# Nanobody mutations at the surface of a GCN5 family acetyltransferase

The target is a bacterial acetyltransferase of the GCN5 family. Its binding site is an aromatic-rich strand flanked by a helix and several loops. All binding effects and structures described here are predicted by computation rather than measured.

Target sequence: MKRSYPDVLDPALVGTYPASAMSGGGYVWDAVLEYRVWCHPERGAVDLDDGSDYYYSFASFADAFSFAEATEGAEKPLALIVQEEYIDEPTPGAYRHVKERRIAEWQVEFLSRPRRTPRTIPDFMAPDAPSNRLAIIRGQA

Starting nanobody (VHH): QLQLVESGGGLVQAGGSMRLSCAASRNVYHYIVGWHRQAPGKQRELVAKIVIGFTSYADSVKGRFTISRDNTKNTVYLQMNSLKVEDTAVYYCAARVPGRPGEYWGQGTQVTVSS

Predicted structure:
Amino acid sequence: MKRSYPDVLDPALVGTYPASAMSGGGYVWDAVLEYRVWCHPERGAVDLDDGSDYYYSFASFADAFSFAEATEGAEKPLALIVQEEYIDEPTPGAYRHVKERRIAEWQVEFLSRPRRTPRTIPDFMAPDAPSNRLAIIRGQA
Amino acid sequence: QLQLVESGGGLVQAGGSMRLSCAASRNVYHYIVGWHRQAPGKQRELVAKIVIGFTSYADSVKGRFTISRDNTKNTVYLQMNSLKVEDTAVYYCAARVPGRPGEYWGQGTQVTVSS
Repeated sequence: MKRSYPDVLDPALVGTYPASAMSGGGYVWDAVLEYRVWCHPERGAVDLDDGSDYYYSFASFADAFSFAEATEGAEKPLALIVQEEYIDEPTPGAYRHVKERRIAEWQVEFLSRPRRTPRTIPDFMAPDAPSNRLAIIRGQA
Repeated sequence: QLQLVESGGGLVQAGGSMRLSCAASRNVYHYIVGWHRQAPGKQRELVAKIVIGFTSYADSVKGRFTISRDNTKNTVYLQMNSLKVEDTAVYYCAARVPGRPGEYWGQGTQVTVSS
């Protein structure tokens, strides 16, 4: 099923972000920085550097998707997102509000969640948060 | 292991044109290839970049410079039109594996634009 994915925050900065990012997590997102297509020589991508994985950055999901479909050894696109704040879960069910900016690679399907607003994390963390707060923050309720 | 050799520099009058070539020792289609320049007393700056089928340019050269690639010759070009004295610099070709640190550099070619 085809989905509409967000425009990147700043097209001029695509390709300038660090390769190192959190793998998933954090529950919320503020913006998409770029779309990434990882290429794996062990899965048939061209070997550019001793068999190491590499990736290309795109300003749009459509360009990333078209490239991935046409490229042997490529993964489906990921989104590099920024989290201005996020929710950490060091153990299952134990949540911590973290007021530190970071970047993370997300599966693009997770972008169906509503973008973070100033109320998103406080409402989730509130003592009187609804019993379905996880469904709410994931855009499932 | 990847070797890059620039050529095509020289002296040109302001308003003129020049094409630089970056000959690579292997196919560079899958690499990020860029032209950088360094004027005397200045930091090296990215001028133009080609990544697969996508190009990008520094604001100072947009509309005047064009980066292109000929994969049959393993060569990347920088076409420079409407040259200005401030374009005077040593021009370097650089390539890297996408998403990884470290770049392969050529030794540079001097471009001098006279008024």

Numbering runs sequentially along each chain and follows no antibody convention. On the target, the strand spans Tyr54 to Phe58, the helix carries Asp63, Ser66 and Phe67, and the loops include Val14 to Tyr17, Val46 and Leu48.

## The CDRs around the target's aromatic strand

Round 1 makes Y31F/P98V in the starting design, where binder Tyr31 (CDR1) rests on target Leu48 and binder Pro98 (CDR3) lies against target Tyr54 and Tyr56. The pair is expected to reduce affinity sharply. The variant cannot be placed reliably on the target, so its contacts are unknown. Losing either the hydroxyl or the rigid proline ring could be responsible.

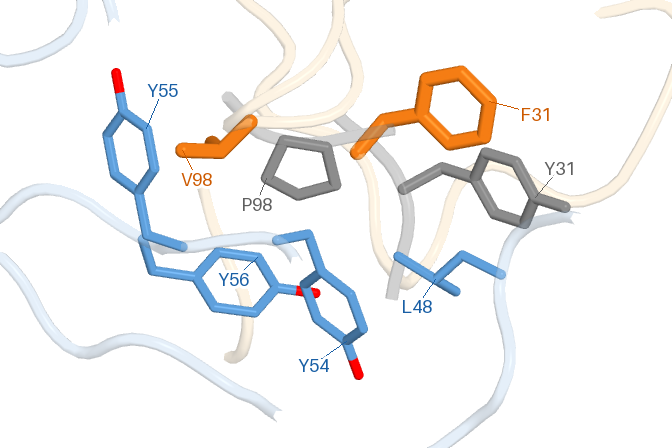
Y31F/P98V near target Leu48, Tyr54 and Tyr56, with old side chains gray, new ones orange and target residues blue. The close-ups each come from a single predicted structure, whose polar contacts are dashed; the description keeps to bonds found in a majority of the models.

Round 2 tests H30N/F54Y/V97I. Binder His30 touches target Val46 and Leu48 and forms a backbone hydrogen bond to Tyr56. Binder Phe54 meets target Phe58 and Asp63, while binder Val97 meets target Leu48 and Tyr54. The predicted effect is negative. No dependable binding geometry emerges to show which of these modest changes is poorly tolerated.

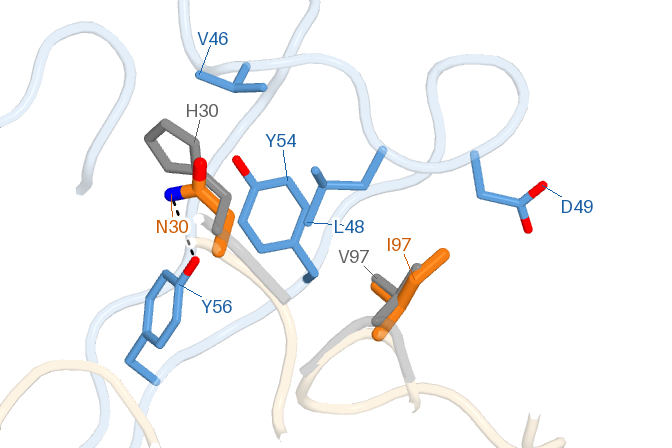
H30N and V97I beside target Val46, Leu48, Tyr54 and Tyr56.

Round 3 introduces V51D/F54W in CDR2, where the valine contacts target Tyr56 and the phenylalanine contacts target Phe58 and Asp63. The modelled interaction gets much weaker, and the binder's position becomes uncertain. Burying a charge against an aromatic ring may be costly, as may fitting in the larger tryptophan.

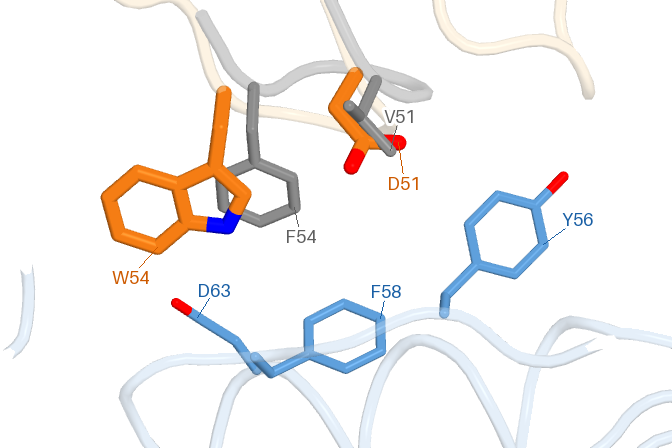
V51D/F54W with target Tyr56, Phe58 and Asp63.

Round 4 replaces two CDR3 glycines through G99S/G102E. Binder Gly99 only grazes target Ala19 and Tyr55, and binder Gly102 has no lasting contact. Predicted affinity is essentially unchanged, so the starting design is retained. The new serine lies against target Tyr55 and hydrogen-bonds to its backbone, while the glutamate finds no steady partner. Binder Phe54 also picks up target Phe67, and binder Pro98 reaches target Leu48. Added contacts thus need not improve a design.

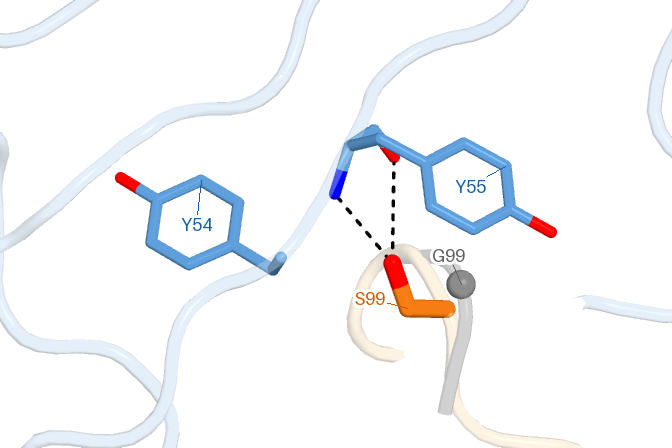
G99S next to target Tyr54 and Tyr55.

Round 5 combines Y31P/I52W, changing the tyrosine on target Leu48 and the CDR2 isoleucine on target Tyr56 and Phe67. This variant is expected to be a far weaker binder. Its placement is unresolved, but proline could distort CDR1, and tryptophan could be too bulky for the space beside the target's rings.

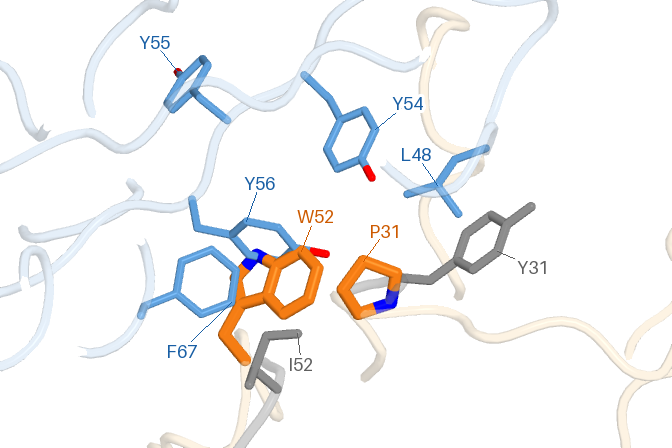
Y31P/I52W laid onto the earlier design's pose, near target Leu48, Tyr56 and Phe67.

## CDR2 at the helix and CDR3 along the strand

Round 6 applies V51L/F54Y to the valine touching target Tyr56 and the phenylalanine touching target Phe58 and Asp63. The change is computed to be unfavorable, with no trustworthy arrangement of the complex. F54Y also appears in round 2, which casts suspicion on the added hydroxyl, although neither round isolates it.

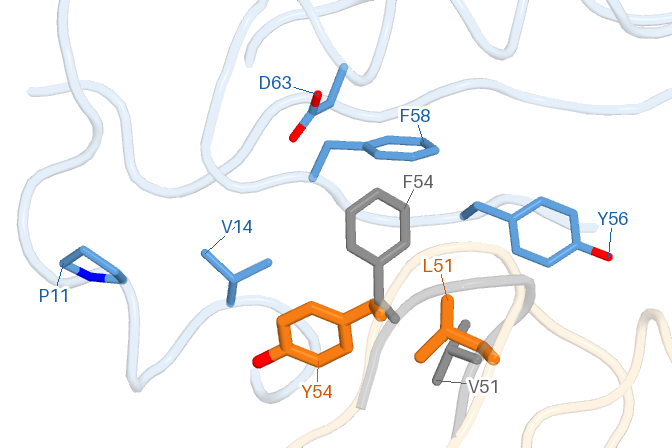
V51L/F54Y superimposed on the earlier design's pose, with target Tyr56, Phe58 and Asp63.

Round 7 makes K49F/G99S. Binder Lys49 in CDR2 has only a marginal contact with target Val14, as binder Gly99 does with target Ala19 and Tyr55. The pair is expected to enhance affinity greatly, and the variant becomes the best design so far. Binder Phe49 now sits against target Phe58 and Asp63. Binder Ser99 lies along target Tyr54 and Tyr55 and hydrogen-bonds to the Tyr55 backbone, partly through its own main chain.

The whole nanobody also shifts. Its Ile32, Val51 and Phe54 gain contact with target Tyr56, Phe67 and Ser66, respectively. Binder Phe54 leaves target Phe58, binder Val97 leaves target Leu48, and the salt bridge from binder Arg100 to target Asp49 disappears. An aromatic ring plausibly suits target Phe58 better than a charged lysine would. The neutral result with G99S in round 4 points toward K49F, but that round also contains G102E, and the present mutations may cooperate.

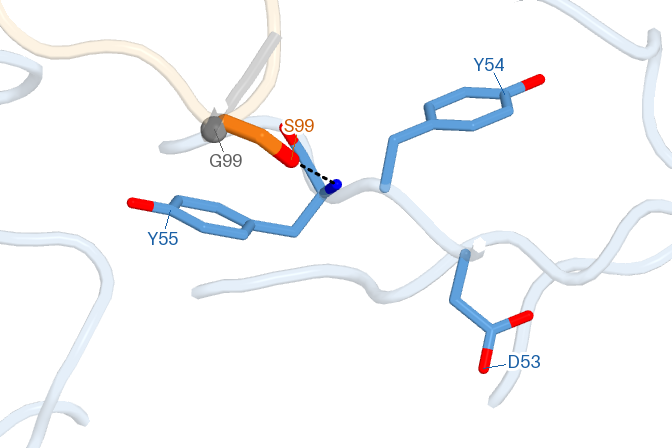
G99S alongside target Asp53, Tyr54 and Tyr55.

## CDR3 and the loop around target Gly15

Round 8 adds P101H/G102H/E103D to the K49F/G99S design. All three original residues lightly brush the target loop from Val14 to Tyr17. The predicted effect is strongly negative, and no clear binding mode remains. Such faint contacts do not explain the loss, which may instead reflect a change in the shape of CDR3.

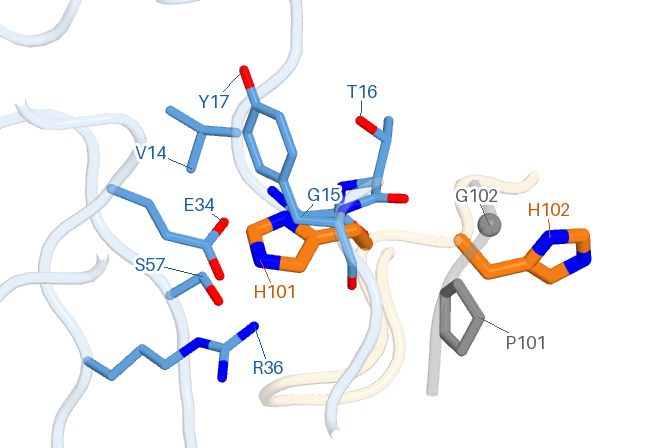
P101H and G102H laid onto the earlier design's pose, near target Val14, Gly15, Thr16 and Tyr17.

Round 9 tests P98L/S99A/R100G. The proline rests on target Tyr54 and Tyr56, the serine bonds to the backbone of target Tyr55, and the arginine skims target Gly15. The modelled interaction gets far weaker, and the new contacts cannot be assigned. Removing a proline while adding a glycine may leave CDR3 too flexible to settle against the strand.

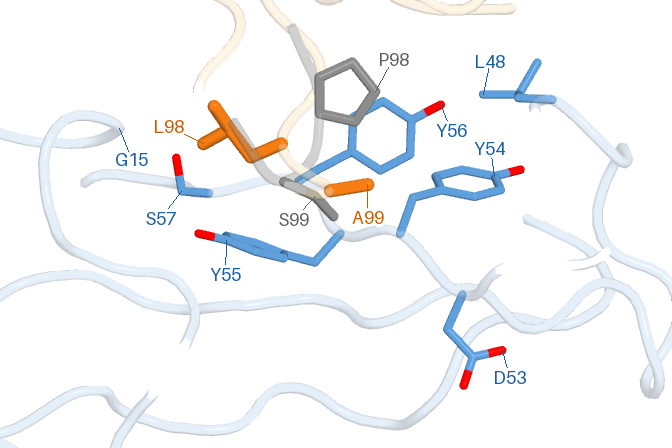
P98L and S99A with target Tyr54, Tyr55 and Tyr56.

Round 10 introduces F49I/P101N/G102L. Binder Phe49 contacts target Phe58 and Asp63, whereas the proline and glycine just reach the loop around target Gly15 and Thr16. The combination is computed to be highly unfavorable and leaves the binder's orientation in doubt. Loss of the aromatic ring, disturbance of CDR3, or both could account for this.

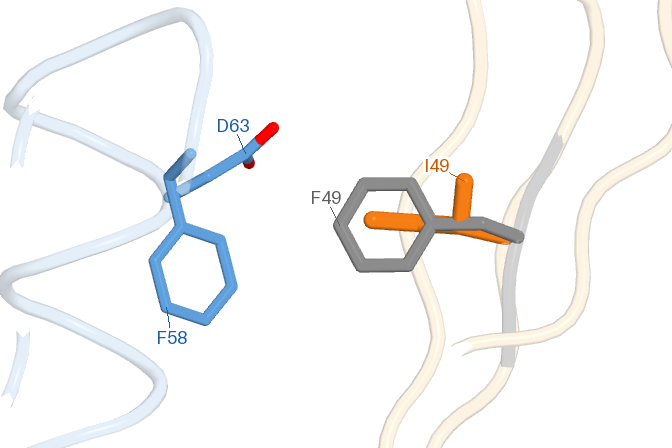
F49I overlaid on the earlier design's pose, beside target Phe58 and Asp63.

## Packing around target Tyr56 and Phe58

Round 11 makes H30G/I32V/V51I. Binder His30 leans on target Val46 and Leu48 and has a backbone hydrogen bond to Tyr56. Binder Ile32 and Val51 both touch that tyrosine, and Val51 also meets target Phe67. The variant is expected to be a stronger binder and is carried forward as the best design so far.

Binder Gly30 keeps the hydrogen bond, which needs no side chain, and Val32 stays on target Tyr56. Binder Ile51 retains the valine's partners and extends to target Phe58. Elsewhere, binder Ile52 moves from target Phe67 to Val46, and binder Arg96 loses its packing against target Val14. Fuller filling of the aromatic cluster by Ile51 is a plausible reason for the gain, though the three mutations are not separated.

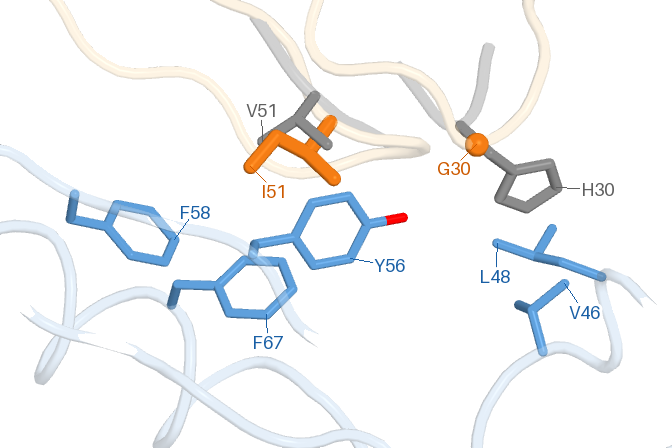
H30G and V51I among target Val46, Leu48, Tyr56, Phe58 and Phe67.

## The strand backbone and neighboring side chains

Round 12 applies R96Q/P98L to this updated design. Binder Arg96 hydrogen-bonds to the backbone of target Ser57, and binder Pro98 lies against target Tyr54 and Tyr56. The mutations are expected to reduce affinity substantially. The glutamine only grazes target Gly15, and the leucine keeps Tyr56 but loses Tyr54. Binder Ser99 loses its hydrogen bonding to target Tyr55, and binder Tyr29 replaces Ile52 on target Val46. The effect on the unchanged serine suggests that CDR3 slips out of alignment with the strand.

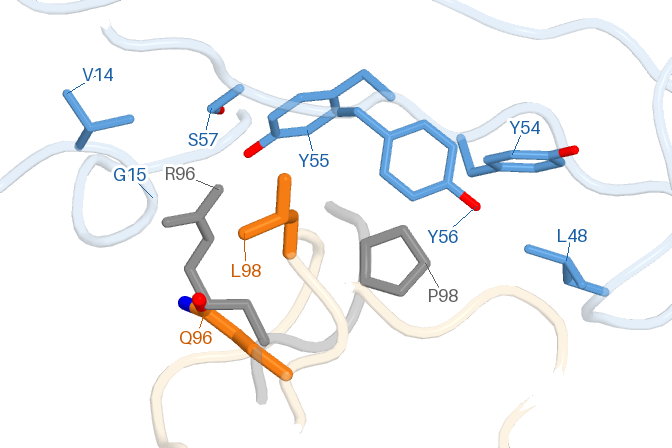
R96Q/P98L near target Gly15, Tyr54, Tyr56 and Ser57.

Round 13 tests P98I/S99I, replacing the proline on target Tyr54 and Tyr56 and the serine bonded to target Tyr55. A large negative effect is predicted. Binder Ile98 still touches both of the proline's partners, but Ile99 contacts target Asp49 in place of Tyr55. Binder Pro101 loses target Thr16, and binder Gly102 loses its main-chain hydrogen bond with target Gly15. Adjacent β-branched residues may force a backbone shape that fits this surface poorly.

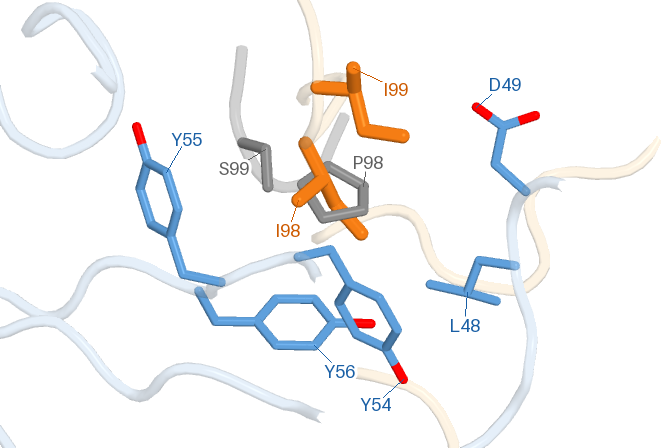
P98I/S99I with target Asp49, Tyr54, Tyr55 and Tyr56.

Round 14 combines F49Y/I51V. The phenylalanine contacts target Phe58 and Asp63, and the isoleucine contacts target Tyr56, Phe58 and Phe67. The modelled interaction gets weaker. Binder Tyr49 stays on target Phe58 and hydrogen-bonds to Asp63, while the shorter Val51 no longer reaches Phe58. Binder Ile52 gains contact with target Tyr56. The new hydrogen bond may not repay the cost of desolvating the hydroxyl or the loss of packing at position 51.

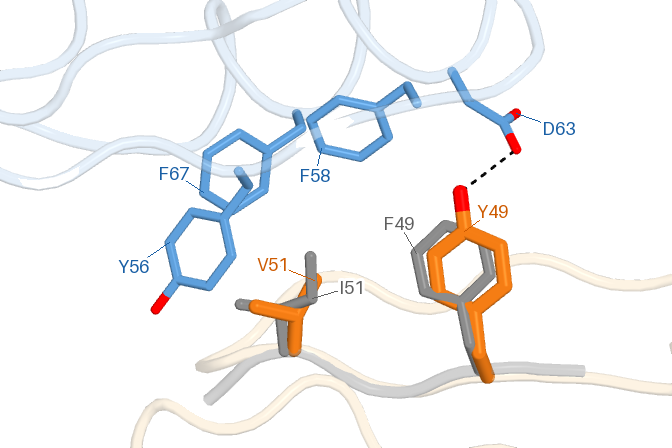
F49Y/I51V beside target Tyr56, Phe58, Asp63 and Phe67.

Round 15 introduces S99M/P101Y, changing the serine bonded to the backbone of target Tyr55 and the proline resting on target Thr16. The predicted effect is roughly neutral, and the mutations are not kept. Binder Met99 lies against target Trp38, Tyr54 and Tyr55 without the serine's hydrogen bonds, and Tyr101 has no persistent partner. Binder Pro98 gains target Leu48, while binder Arg96 and Gly102 lose their bonds to target Ser57 and Gly15. Broader nonpolar packing appears to offset the lost polar contacts.

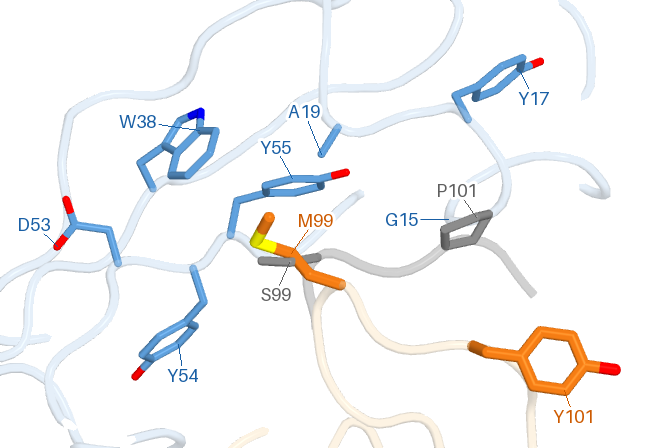
S99M/P101Y with target Gly15, Trp38, Tyr54 and Tyr55.

## The complete interface

The best design overall comes from round 11 and carries H30G/I32V/K49F/V51I/G99S. It is expected to be a much stronger binder than the starting nanobody, and its interface is modelled with confidence.

Final sequence: QLQLVESGGGLVQAGGSMRLSCAASRNVYGYVVGWHRQAPGKQRELVAFIIIGFTSYADSVKGRFTISRDNTKNTVYLQMNSLKVEDTAVYYCAARVPSRPGEYWGQGTQVTVSS

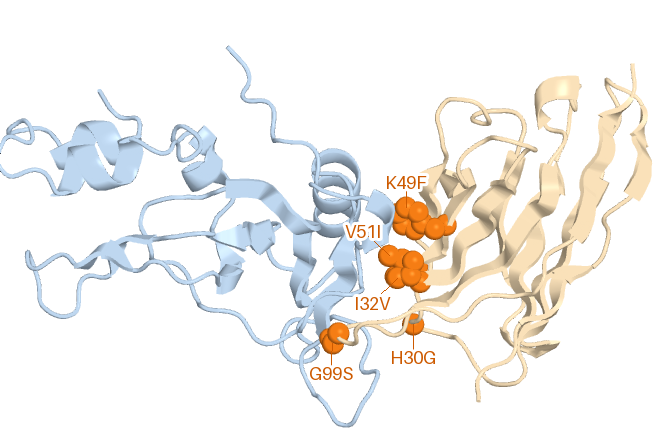
The whole final complex, with the target pale blue, the binder pale orange and the side chains that differ from the start as orange spheres.

The predictions favor a binder that covers the target's Tyr56, Phe58 and Phe67 with closely fitting nonpolar side chains: phenylalanine at binder positions 49 and 54, isoleucine at 51 and a small aliphatic residue at 32. Binder Ile52 adds packing on target Val46, and binder Ser56 hydrogen-bonds to target Asp63. Position 30 contributes through its backbone, so glycine suffices.

In CDR3, they favor Pro98 against target Tyr54 and Tyr56, with binder Arg96, Ser99 and Gly102 bonding to the target backbone at Ser57, Tyr55 and Gly15. Methionine at 99, paired with tyrosine at 101, is a comparable alternative.

Because every round combines mutations, the changes to avoid are inferred from groups. Every variant that replaces Pro98 or Tyr31, or Pro101 and Gly102 together, is predicted to bind much more weakly. The predictions also disfavor combinations that put a negative charge at 51, tryptophan at 52 or 54, isoleucine at 49 or 99, or tyrosine in place of the phenylalanine at 49 or 54.